Side-chain swaps in a minibinder against peptidoglycan-associated lipoprotein

The target is peptidoglycan-associated lipoprotein from Acidobacteriota.

Target sequence: MRVSKSLTPLSLSALLAVGLGVACSKPKPAPAPAPAPAPAPVAAPAPAPAPAGPTAEELAQQRRDAEMKQYAADKAAALKNIHFDFDKSDIMESDRPTLQGIADFMKKYSDVKIQVAGNCDERGTNEYNLALGNRRAAAALDYLKGLGVDESRVSTISYGKEKPLCSDSNEACWSQNRRDEFTATTEHVAQ

Starting binder: MTDQEEYDRLIDLFISLAEQYGRIAKFVKENGENEENRKRLAQLEKILARYIPKIEEAARKLQ

Modelled complex:
Amino acid sequence: MRVSKSLTPLSLSALLAVGLGVACSKPKPAPAPAPAPAPAPVAAPAPAPAPAGPTAEELAQQRRDAEMKQYAADKAAALKNIHFDFDKSDIMESDRPTLQGIADFMKKYSDVKIQVAGNCDERGTNEYNLALGNRRAAAALDYLKGLGVDESRVSTISYGKEKPLCSDSNEACWSQNRRDEFTATTEHVAQ
Amino acid sequence: MTDQEEYDRLIDLFISLAEQYGRIAKFVKENGENEENRKRLAQLEKILARYIPKIEEAARKLQ
Repeated sequence: MRVSKSLTPLSLSALLAVGLGVACSKPKPAPAPAPAPAPAPVAAPAPAPAPAGPTAEELAQQRRDAEMKQYAADKAAALKNIHFDFDKSDIMESDRPTLQGIADFMKKYSDVKIQVAGNCDERGTNEYNLALGNRRAAAALDYLKGLGVDESRVSTISYGKEKPLCSDSNEACWSQNRRDEFTATTEHVAQ
Repeated sequence: MTDQEEYDRLIDLFISLAEQYGRIAKFVKENGENEENRKRLAQLEKILARYIPKIEEAARKLQ
């Protein structure tokens, strides 16, 4: 196949046009050319090949998404309720591992702040239970401080008996209501 | 309950509620107010004010 012979006819014409333009020959005036057509659109570049893999930003977003998923799992595992005996605000020995887990969680995620909400069962006045719930939340705060948690990262509130988990008048329900709840008030943000 | 026991009970309750008020007030000063904290502060103010004359009466019984 003789495909290579026709690839450069313009190179030869360019050389001749330069030499002959100086000769100044004046042929009979041609009719005024039609207005030059608009330049042909430049041929669109070939489509870029599909990306071979994720961009640097896509990888960074995947890391942030994985970190936020891990945070949600760690939060759900750590922020468990603790419980109290009737009319007591002493931290039960059985809840010390829970408070250690909360402290470890807050150490892992240094931007997190939490609230401790103290709660009571239905027995007694609203005022008595507001005071008791305050003592229960304060006891958890003091324990977390002893584990090295900065108290500026922990707020406390008492709900007294205003936010029961159940309303039955029996020990099965009352023991659930005698609790501290832990919630994140400032969430972790992956960078 | 004895007069001393009644006085001690009222004092303990008052101190616990006053401590709660102080902690919430500090949080609001540092982080701004929300509706829940505003309601709790107002409730505690009313309760504390109601308990002052009760404590004063209990103290008079001890003198």

All structures and binding changes here are computed predictions, and none is measured.

Mutant 1. Is it true that swapping the binder's leucine 17 to phenylalanine and arginine 23 to asparagine would leave binding unaffected? Prediction: no, binding would rise sharply. On the binder's first helix, Leu17 rests against the target's Leu130 and Ala131, whereas Phe17 lies against its Glu127. Arg23 only grazes the target, while the shorter Asn23 hydrogen-bonds to Thr156 in a target strand. The binder's Tyr51 also gains a hydrogen bond to Glu127, though its Leu13 and Ser16 give up some contacts. Neither swap can take sole credit, and both enter the working design.

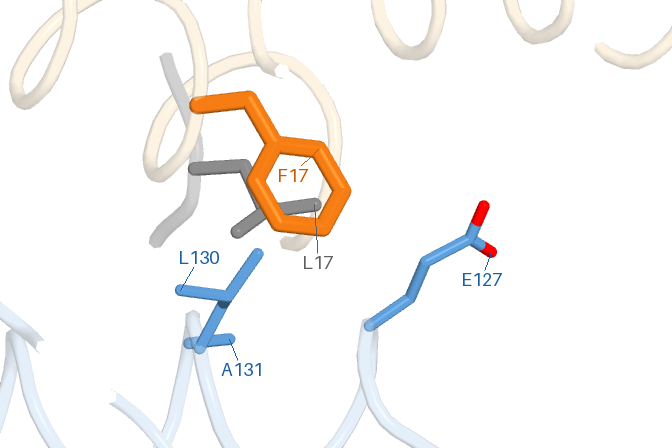
Leucine 17 to phenylalanine beside the target's Glu127, Leu130 and Ala131, with the old side chain gray, the new one orange and target residues blue. These views use one predicted model apiece and draw its polar contacts as dashes; the text goes by what most predictions agree on, which may be fewer bonds.

Mutant 2. Does swapping phenylalanine 17 to arginine affect how the binder binds the target? Prediction: it seems to, as binding weakens greatly. The ring's packing against the target's Glu127 gives way to a complex that cannot be modelled with confidence. Arginine could in principle pair with glutamate, but this spot probably suits a hydrophobic side chain. Phe17 stays.

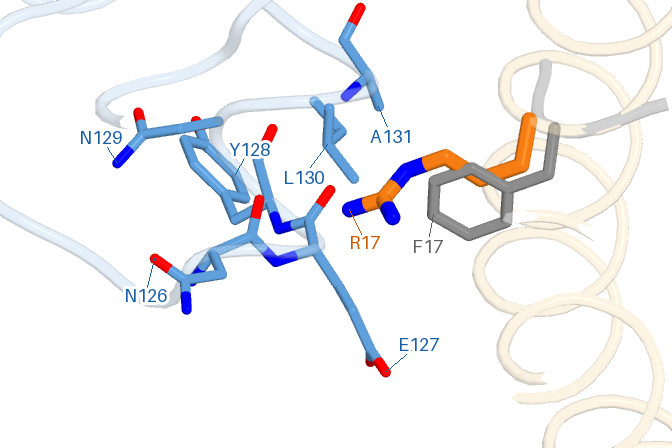
Phenylalanine 17 to arginine, laid onto the earlier pose, with target residues Asn126 through Ala131.

Mutant 3. Does swapping asparagine 23 to leucine and arginine 50 to leucine improve recognition of the target? Prediction: no, recognition becomes much worse. Leucine can supply neither Asn23's hydrogen bond to the target's Thr156 nor the salt bridge that Arg50, on the binder's second helix, makes with the target's Glu127. No reliable pose emerges, and either loss could be responsible. Both swaps are dropped.

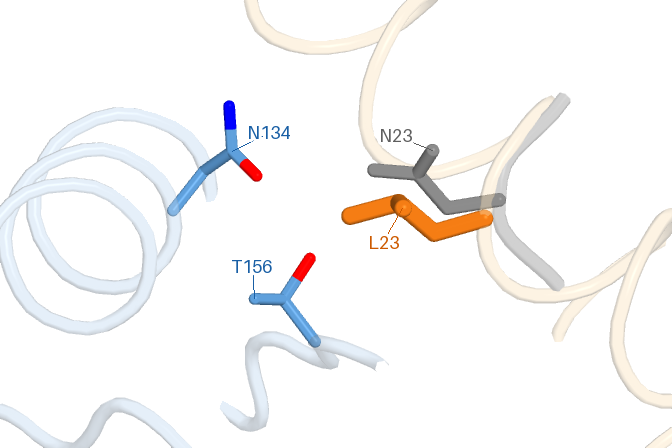
Asparagine 23 to leucine, laid onto the earlier pose, near the target's Asn134 and Thr156.

Mutant 4. Would swapping phenylalanine 27 to leucine leave the binder binding any differently from the working design? Prediction: yes, far more weakly. Phe27, on the first helix, packs against the target's Thr185. Leu27 meets the target's Ser155 instead, and the pose shifts, with the binder's Glu36 gaining a hydrogen bond to the target's Tyr159. The broad ring may seat the helix against the target's strands better than leucine can, and it is retained.

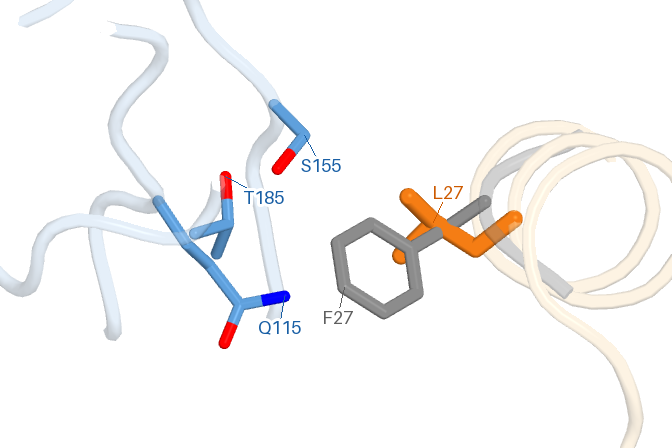
Phenylalanine 27 to leucine among the target's Gln115, Ser155 and Thr185.

Mutant 5. Does the tyrosine 51 to arginine mutant lose affinity for the target? Prediction: yes, a great deal is lost. On the second helix, Tyr51's hydrogen bond to the target's Glu127 becomes a salt bridge. That looks attractive, so the contacts alone do not explain the drop. Perhaps the rigid ring matters as well as the polar tip. Tyr51 remains.

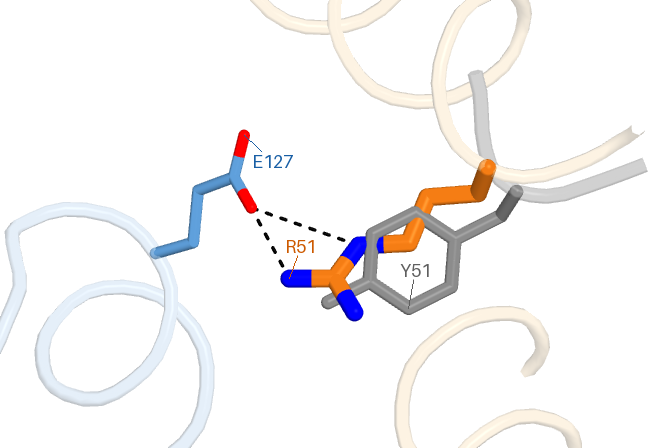
Tyrosine 51 to arginine next to the target's Glu127.

Mutant 6. Is the mutant with glutamine 20 to leucine and isoleucine 47 to histidine worth pursuing for binding? Prediction: no, it binds far worse. The binder's Gln20 hydrogen-bonds to the backbone of the target's Leu130 and leans on its Asn134, while the binder's Ile47 packs against Glu127. Leucine cannot make that bond, and histidine brings a polar ring to a greasy position. The pose becomes uncertain, with neither swap singled out, and both are discarded.

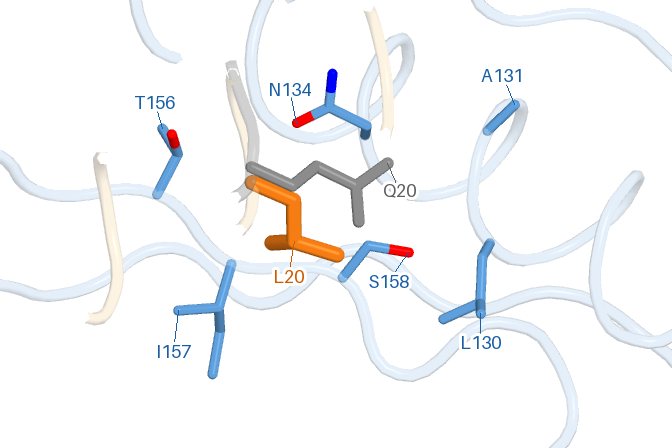
Glutamine 20 to leucine with the target's Leu130, Ala131, Asn134, Thr156, Ile157 and Ser158.

Mutant 7. Is it true that swapping asparagine 23 to arginine and glutamine 43 to serine would leave binding unaffected? Prediction: no, binding would drop steeply. Asn23 and Gln43 hydrogen-bond to the target's Thr156 and Glu162 respectively, but the mutant has no dependable pose. Serine may be too short to reach Glu162, and arginine barely engaged the target from position 23 in the starting binder. Their effects cannot be separated, and neither is kept.

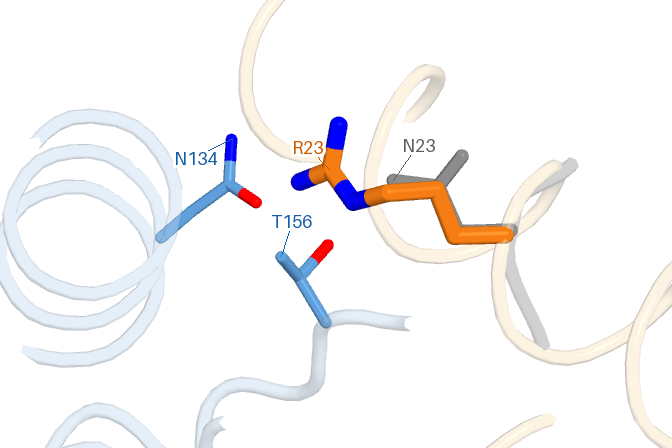
Asparagine 23 to arginine, laid onto the earlier pose, near the target's Asn134 and Thr156.

Mutant 8. Does swapping glutamate 36 to leucine affect how the binder binds? Prediction: it seems to, as binding weakens. Glu36, early in the second helix, touches Tyr159 and forms a salt bridge with Lys163 in a target loop. Leu36 keeps only the packing, which suggests that the charge pair is useful. Glu36 stays.

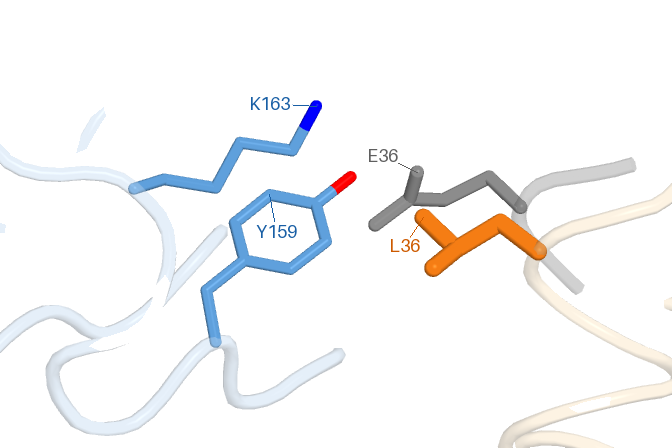
Glutamate 36 to leucine facing the target's Tyr159 and Lys163.

Mutant 9. Does swapping phenylalanine 27 to alanine improve recognition of the target? Prediction: no, recognition worsens greatly. Where the ring lies on the target's Thr185, alanine's methyl group finds no lasting contact, and the binder's Glu36 also comes away from the target's Tyr159. Together with the leucine result, this suggests that position 27 needs bulk, so Phe27 is kept.

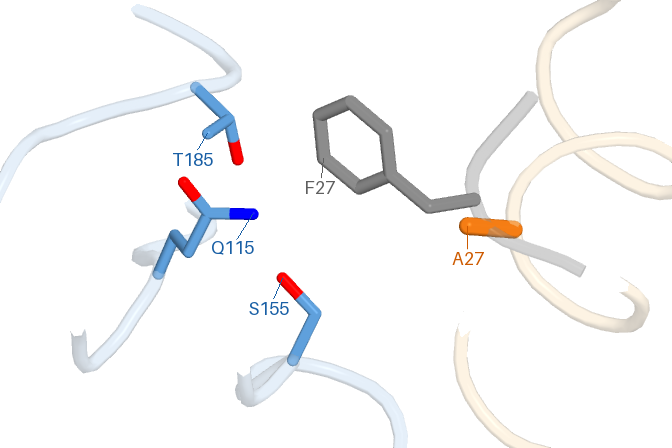
Phenylalanine 27 to alanine among the target's Gln115, Ser155 and Thr185.

Mutant 10. Would swapping arginine 50 to threonine and tyrosine 51 to glutamine leave the binder binding any differently? Prediction: yes, much more weakly. Arg50 and Tyr51 hold the target's Glu127 by a salt bridge and a hydrogen bond. Thr50 makes no steady contact and Gln51 only brushes the glutamate, probably because both have less reach. New packing between the binder's Arg40 and the target's Tyr159 does not compensate, and the pair is dropped.

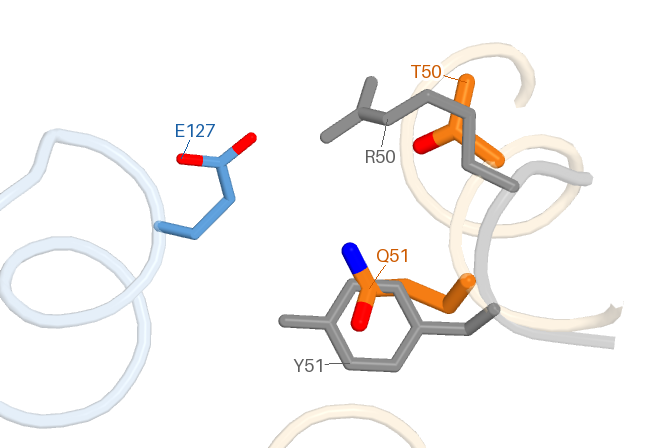
Arginine 50 to threonine and tyrosine 51 to glutamine beside the target's Glu127.

Mutant 11. Does the glutamate 36 to isoleucine mutant lose affinity? Prediction: yes, affinity falls. Ile36 lacks the salt bridge to the target's Lys163 and hardly touches its Tyr159. As with leucine, the missing negative charge is the likely cause. The working design keeps Glu36.

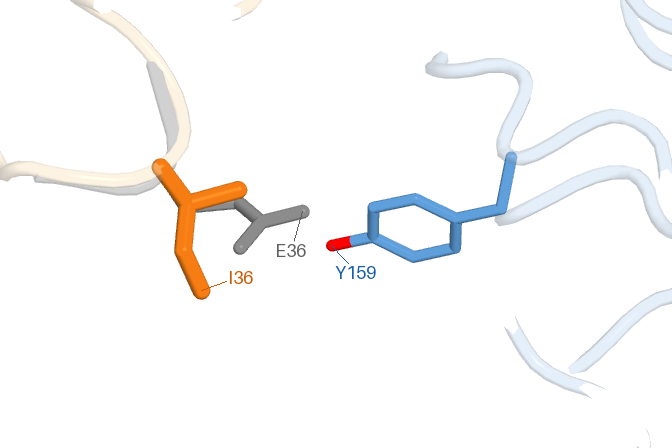
Glutamate 36 to isoleucine near the target's Tyr159, with the old binder laid onto the new pose.

Mutant 12. Is the tyrosine 51 to leucine mutant worth pursuing for binding? Prediction: no, it binds much worse. Leucine has no group to hydrogen-bond with the target's Glu127, and the binder's placement becomes uncertain. Since arginine also fares poorly here, tyrosine's combination of ring and hydroxyl seems to be what fits. It stays.

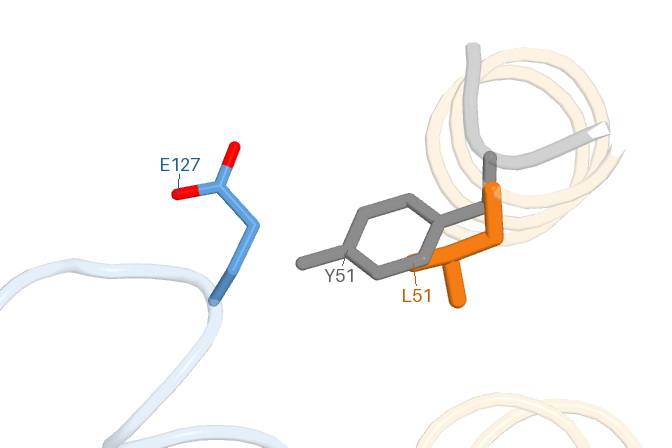
Tyrosine 51 to leucine next to the target's Glu127.

Mutant 13. Is it true that swapping glutamine 43 to arginine would leave binding unaffected? Prediction: no, binding would rise. On the second helix, Gln43's hydrogen bond to the target's Glu162 becomes a salt bridge. The binder's Arg40 gives up its own bridge to Glu162 and settles on the target's Tyr159, displacing the contact made by the binder's Glu36 and lying near the like-charged target Lys163. Position 43 may simply be better placed to pair with Glu162. Arg43 joins the working design.

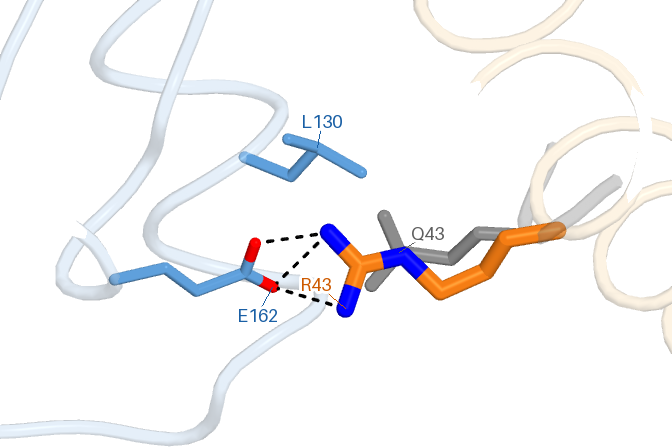
Glutamine 43 to arginine with the target's Leu130 and Glu162.

Mutant 14. Does swapping asparagine 31 to glutamine affect how the binder binds? Prediction: it seems to, as binding weakens. Asn31, late in the first helix, only skims the target's Thr185 and Thr186, while the longer Gln31 hydrogen-bonds to Thr186. The contacts do not account for the decline, and Asn31 is retained.

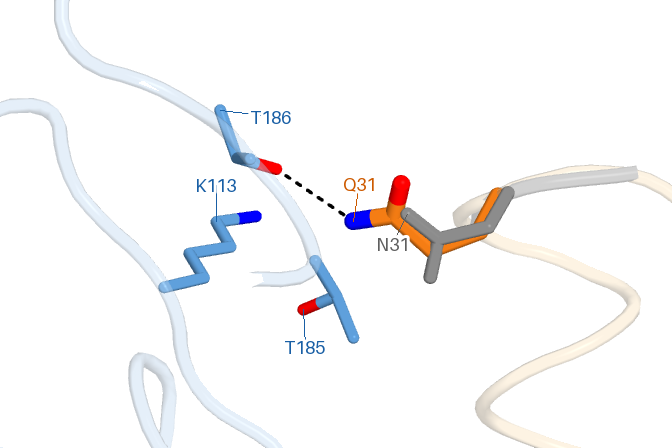
Asparagine 31 to glutamine near the target's Lys113, Thr185 and Thr186, with the old binder laid onto the new pose.

Mutant 15. Does swapping serine 16 to tyrosine improve recognition of the target? Prediction: no, recognition is far worse. Ser16, on the first helix, nestles against Ala131 and hydrogen-bonds to Asn134 on a target helix. Tyr16 yields no trustworthy pose, probably because the ring is too large for this close approach. Ser16 stays.

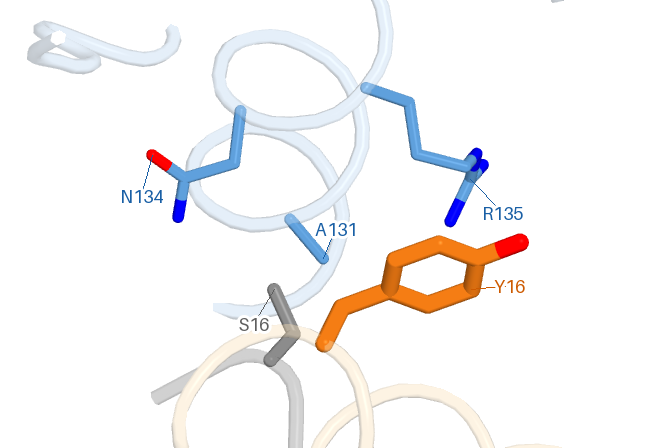
Serine 16 to tyrosine beside the target's Ala131, Asn134 and Arg135.

The best design is mutant 13, carrying Phe17, Asn23 and Arg43. It has a confidently modelled interface and is predicted to bind far better than the starting binder.

Final binder: MTDQEEYDRLIDLFISFAEQYGNIAKFVKENGENEENRKRLARLEKILARYIPKIEEAARKLQ

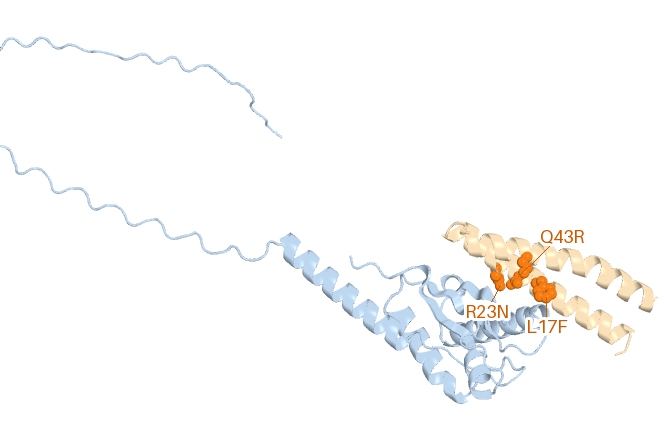
The final complex, with the target pale blue, the binder pale orange and the side chains that differ from the start as orange spheres.

Against the target's helical patch, the predictions favor a binder that surrounds Glu127 with hydrophobic packing from Phe17 and Ile47, a salt bridge from Arg50 and a hydrogen bond from Tyr51. Alongside, they favor a small polar residue at binder position 16 facing Ala131 and Asn134, and glutamine at 20 for the backbone of Leu130. Along the target's strands, the favored binder offers Asn23 to Thr156, Ile24 to Ile157 and the large ring of Phe27 to Thr185. At the target's loop, it offers opposite charges, Arg43 for Glu162 and Glu36 for Lys163, with Arg40 resting on Tyr159. Support for binder positions 20, 23, 47 and 50 comes only from paired swaps, and 24 and 40 are untested.

The predictions argue against bulk at binder position 16, arginine at 17, smaller side chains at 27, glutamine at 31, hydrophobic residues at 36 and replacing Tyr51. They also caution against judging a swap by a single contact, since a new salt bridge or hydrogen bond can accompany weaker predicted binding.